# Mutating an antibody Fv against a GIY-YIG nuclease family protein

The target is a GIY-YIG nuclease family protein from a Dehalococcoidia bacterium: MANVRGTYALLLILEKETAITVGKLANCSFPPGHYLYVGSALGGLPSRLRRHLRGGKRLHWHIDYLRQEAKVVEVWYLVSDERVECRWYQAAAAMPQAQVLLTGFGSTGCGCHSHLLYFASTPTFEAFRRQLGEKGLDLRKMSPGGQRSWPRPEQTA

The starting Fv, numbered sequentially along each chain: VH: QVQLVQSGAEVKKPGASVKVSCKASGYTFNFLEMHWVRQAPGQGLEWMGWILVQLGFTNYTQMFQGRVTMTRDTSISTAYMEVSRLRSDDTAVYYCARLRDTGNDGFDFEVWGKGTTVTVSS VL: QSALTQPPSASGSPGQSVTISCTGTSSDVEYYDYFSWYQQHPGKAPKLMIYEVSKRPSGVPDRFSGSKSGNTASLTVSGLQAEDEADYYCSSNVNDDTAVFGGGTKLTVL

All structures and binding outcomes here are computed rather than measured.

## 1. Heavy positions 31 and 56

Q: The starting design, our first reference, has no reliable pose to read contacts from. What follows from heavy F to W at position 31 (CDR-H1) plus G to I at position 56 (CDR-H2)?

A: The pair is predicted to weaken binding. The pose stays uncertain, and neither mutation can be blamed separately.

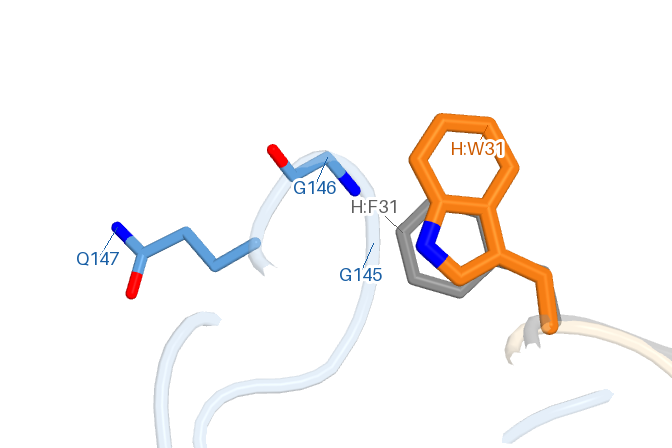
Heavy F to W at position 31, with the old side chain overlaid in gray, the new one in orange and target G145, G146 and Q147 in blue. Dashes in these pictures mark polar contacts in a single prediction; the discussion ignores those that don't recur across predictions.

## 2. Heavy position 52

Q: What does shortening a CDR-H2 side chain do, with heavy L to V at position 52?

A: This variant ranks lower than the reference. Neither has a dependable pose to explain why.

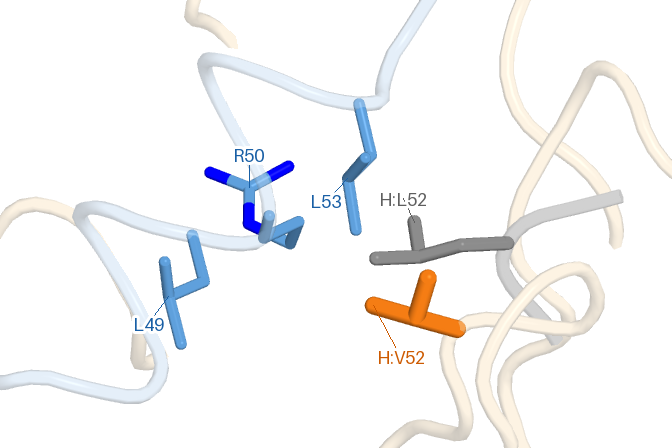
Heavy L to V at position 52, with target L49, R50 and L53.

## 3. Heavy positions 54 and 59

Q: How does heavy Q to W at position 54 fare alongside N to Q at position 59, both in CDR-H2?

A: Predicted binding is about the same, and the reference stays. The placement remains unresolved.

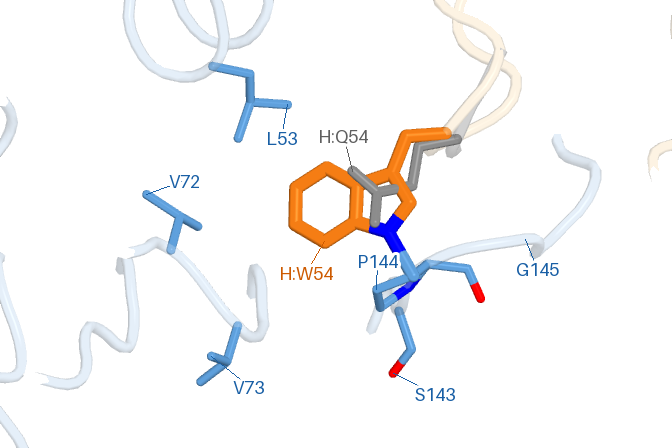
Heavy Q to W at position 54, overlaid, with target L53, V72 and P144.

## 4. Heavy position 59

Q: What about heavy N to P at position 59?

A: It is predicted to diminish binding. Proline may constrain the backbone unfavorably, though there is no trustworthy pose to support this.

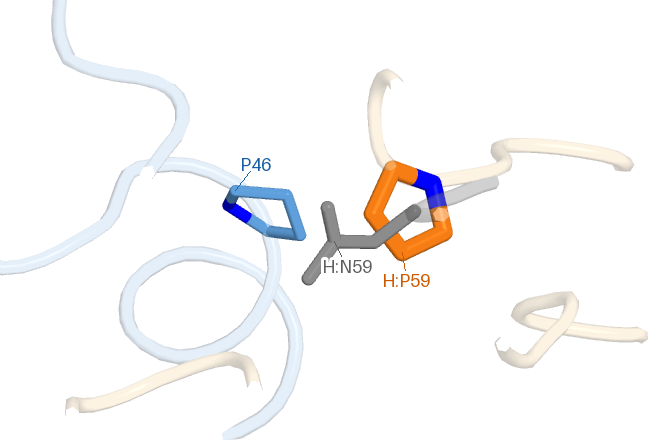
Heavy N to P at position 59, overlaid, with target P46.

## 5. Heavy position 54

Q: Heavy Q to F at position 54 trades an amide for an aromatic ring. How does it rank?

A: It ranks lower. With the pose still in doubt, the cause is unknown.

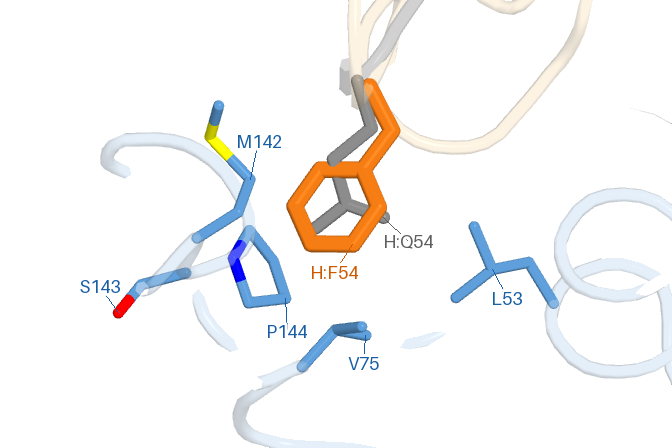
Heavy Q to F at position 54, overlaid, with target L53, V75 and M142.

## 6. Heavy position 33

Q: Heavy E to S at position 33 removes a negative charge from CDR-H1. What happens?

A: The mutation is predicted to weaken binding. An acid may suit this arginine-rich target, but no reliable contacts are available to check.

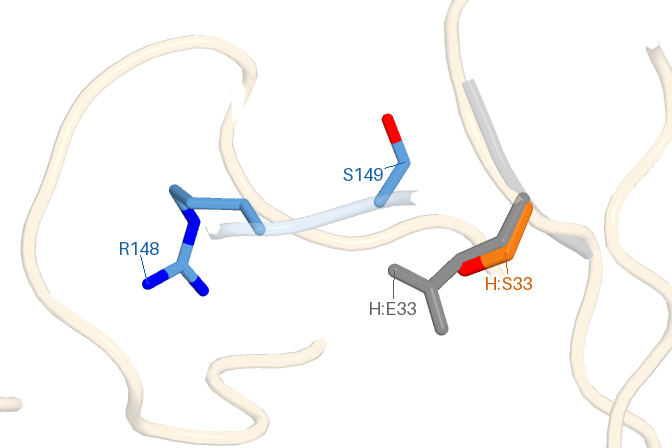
Heavy E to S at position 33, overlaid, with target R148 and S149.

## 7. Heavy positions 55 and 58

Q: Still on the starting design, what comes of heavy L to W at position 55 with T to A at position 58, both in CDR-H2?

A: Together they are predicted to boost binding greatly, and this variant becomes the reference. A credible pose emerges, with heavy W55 nestled against target L53, V72, E74, V75, M142, S143 and P144. Heavy A58 and target R148 share a backbone hydrogen bond. The broad indole plausibly anchors the loop on a largely hydrophobic patch, though this variant cannot divide the credit.

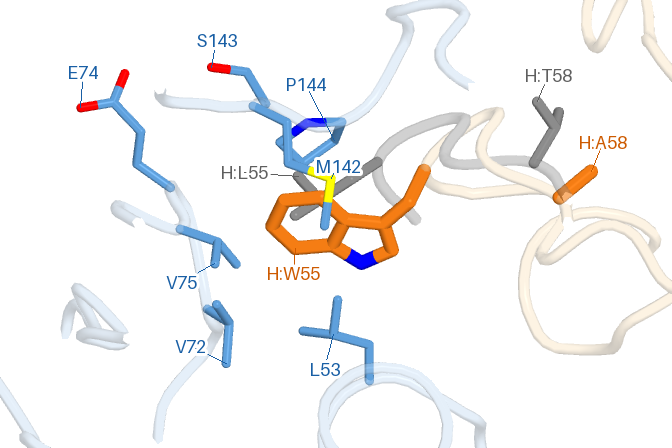
Heavy L to W at position 55 and T to A at position 58, with target L53, V72, V75 and M142.

## 8. Heavy positions 55 and 103

Q: Heavy W55 covers that patch, while heavy G103 in CDR-H3 grazes target R54, G56, K57 and R58. What results from heavy W to L at position 55 with G to K at position 103?

A: The variant ranks far lower and has no convincing pose. Losing the indole is a likely cause, but lysine near basic target residues could also contribute.

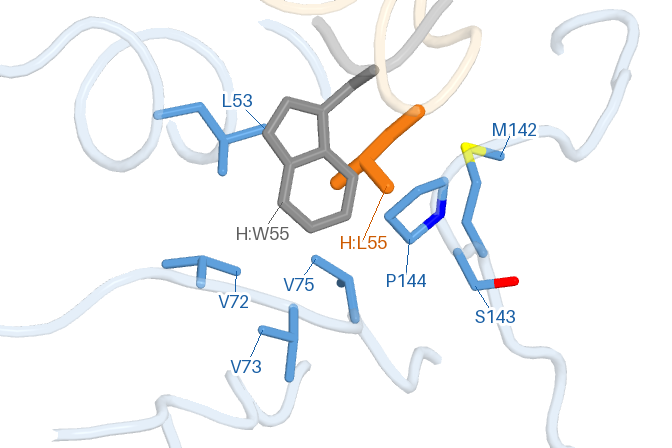
Heavy W to L at position 55, with target L53, V75 and M142.

## 9. Heavy position 58

Q: The backbone of heavy A58 hydrogen-bonds to that of target R148. What is the effect of heavy A to K at position 58?

A: Lysine is predicted to diminish binding. It rests against target R148, and its backbone bonds to target W150. Heavy F57 loses target R148, although other contacts appear, including heavy E33 with target R50. Placing a positive charge beside arginine may outweigh those gains.

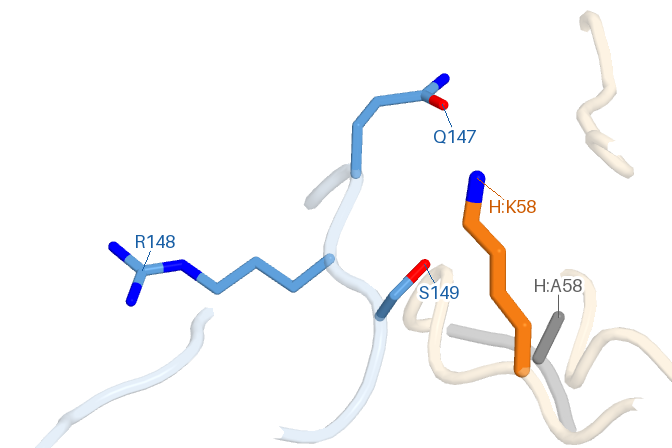
Heavy A to K at position 58, with target Q147, R148 and S149.

## 10. Heavy position 56

Q: Heavy G56 also shares a backbone hydrogen bond with target R148. How does heavy G to Q at position 56 compare?

A: It ranks about level, so the reference stands. The glutamine only brushes target Q147 and R148, heavy F57 loses target R148, and heavy R72 loses its bond to target G146. The contacts do not explain why these losses are tolerated.

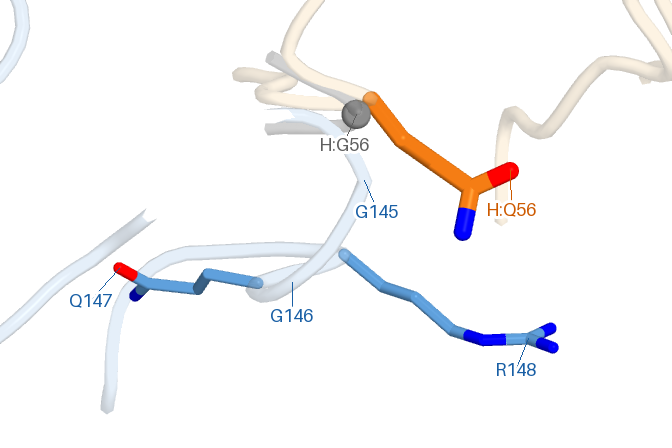
Heavy G to Q at position 56, with target G146, Q147 and R148.

## 11. Heavy position 57

Q: In CDR-H2, heavy F57 lies against target L49, M142, R148 and W150. What does heavy F to I at position 57 do?

A: It is predicted to strengthen binding and gives the new reference. Isoleucine keeps target L49, M142 and W150 and exchanges R148 for P46. Light Y34 gains a hydrogen bond to target R58, while heavy A58 loses its bond to target R148. A compact, branched side chain may fit this nonpolar surface better than a flat ring.

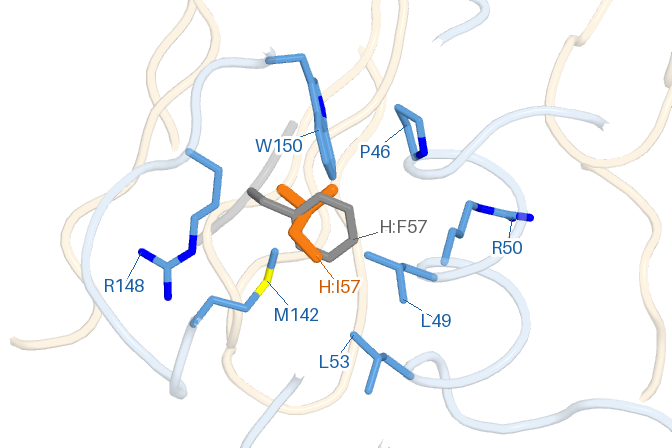
Heavy F to I at position 57, with target P46, L49, M142 and W150.

## 12. Heavy position 52

Q: Heavy L52 leans on target L53 and R54. Where does heavy L to K at position 52 rank?

A: It ranks far lower, and the pose becomes unreliable. Lysine probably brings charge into a nonpolar contact beside an arginine. Valine also falls short in variant 2, suggesting that leucine's size or shape matters too.

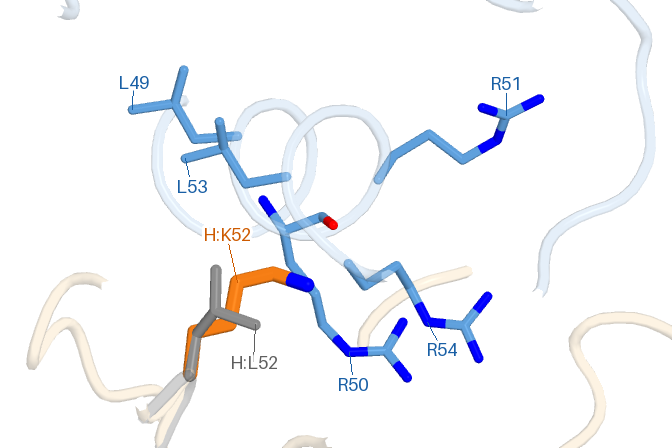
Heavy L to K at position 52, overlaid, with target R50, L53 and R54.

## 13. Heavy position 103

Q: Heavy G103 now skims target G56 and K57. What changes with heavy G to Q at position 103?

A: Predicted binding hardly moves, and the reference is kept. Glutamine makes the same glancing contacts, perhaps because it points toward solvent. Hydrogen bonds from heavy Y60 to target M1 and light Y34 to target R58 disappear without evident cost.

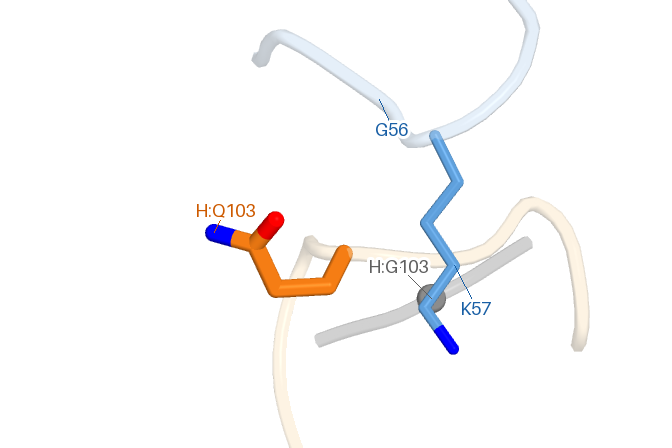
Heavy G to Q at position 103, with target G56 and K57.

## 14. Heavy position 55

Q: Heavy W55 contacts target L53, V72 through V75, and M142 through P144. What follows from heavy W to T at position 55?

A: This mutation is predicted to weaken binding sharply, leaving no well-defined pose. As a single change, it isolates the importance of the tryptophan. Threonine is presumably too small and polar to cover the patch.

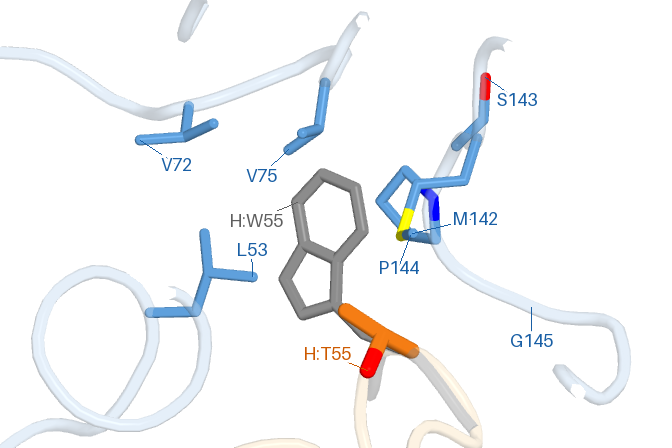
Heavy W to T at position 55, overlaid, with target L53, V72, V75 and M142.

## 15. Heavy position 104

Q: In CDR-H3, heavy N104 has only faint contact with target R54 and G56. How does heavy N to S at position 104 fare?

A: The variant ranks higher and becomes the reference. The serine's backbone hydrogen-bonds to target R54 and G56. Backbone bonds also join heavy F31 to target G55 and heavy G103 to target G56, and heavy L32 settles against target G55. Heavy D105 loses its salt bridge with target R54, and light Y34 its bond to target R58. The smaller side chain may let the loops approach more closely.

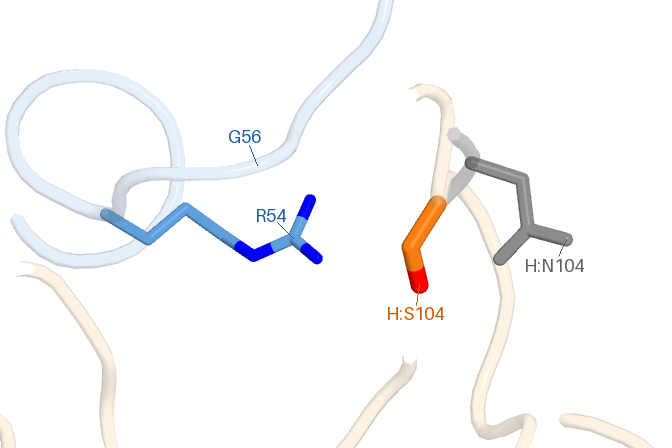
Heavy N to S at position 104, with target R54 and G56.

## 16. Heavy position 104

Q: With heavy S104 bonded through its backbone to target R54 and G56, what does heavy S to R at position 104 bring?

A: Arginine is predicted to diminish binding. Both bonds persist, and gains include the salt bridge from heavy D105 to target R54. However, heavy F31 loses its bond to target G55, heavy L32 its packing there, and heavy I57 its contact with target W150. Added bulk and charge probably disturb the fit against this basic loop.

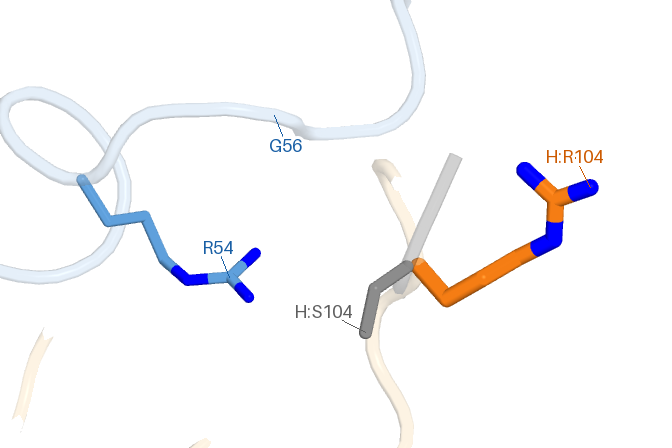
Heavy S to R at position 104, with target R54 and G56.

## The final design

Variant 15 is the best overall and ranks far higher than the start. It carries heavy L to W at position 55, F to I at position 57, T to A at position 58 and N to S at position 104.

Its sequence: VH: QVQLVQSGAEVKKPGASVKVSCKASGYTFNFLEMHWVRQAPGQGLEWMGWILVQWGIANYTQMFQGRVTMTRDTSISTAYMEVSRLRSDDTAVYYCARLRDTGSDGFDFEVWGKGTTVTVSS VL: QSALTQPPSASGSPGQSVTISCTGTSSDVEYYDYFSWYQQHPGKAPKLMIYEVSKRPSGVPDRFSGSKSGNTASLTVSGLQAEDEADYYCSSNVNDDTAVFGGGTKLTVL

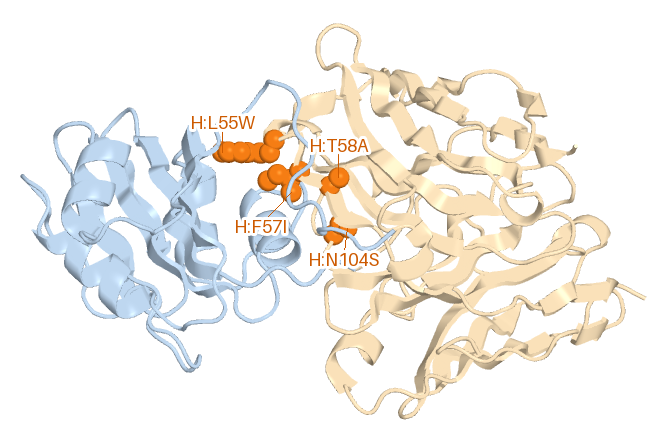
The final complex, with the target in pale blue, the binder in pale orange and side chains that differ from the start as orange spheres.

## What this target wants

The predictions favor a hydrophobic CDR-H2: tryptophan at heavy 55 against target L53, V72, V75, M142 and P144, leucine at heavy 52 beside target L53, and isoleucine at heavy 57 against target L49, M142 and W150. They also favor a small residue, serine, at heavy 104, where the binder's backbone meets the target loop around G56.

Acids meet the target's arginines in the final model. Heavy E33 pairs with target R50 and R54, while heavy D105 and light E52 pair with target R58, although only heavy E33 is tested by mutation.

Glutamine is tolerated at heavy 56 and 103 without predicted gain. The predictions argue against shrinking heavy 52 or 55, removing the acid at heavy 33, and placing positive charge at heavy 52, 58 or 104, each of which lies near a target arginine.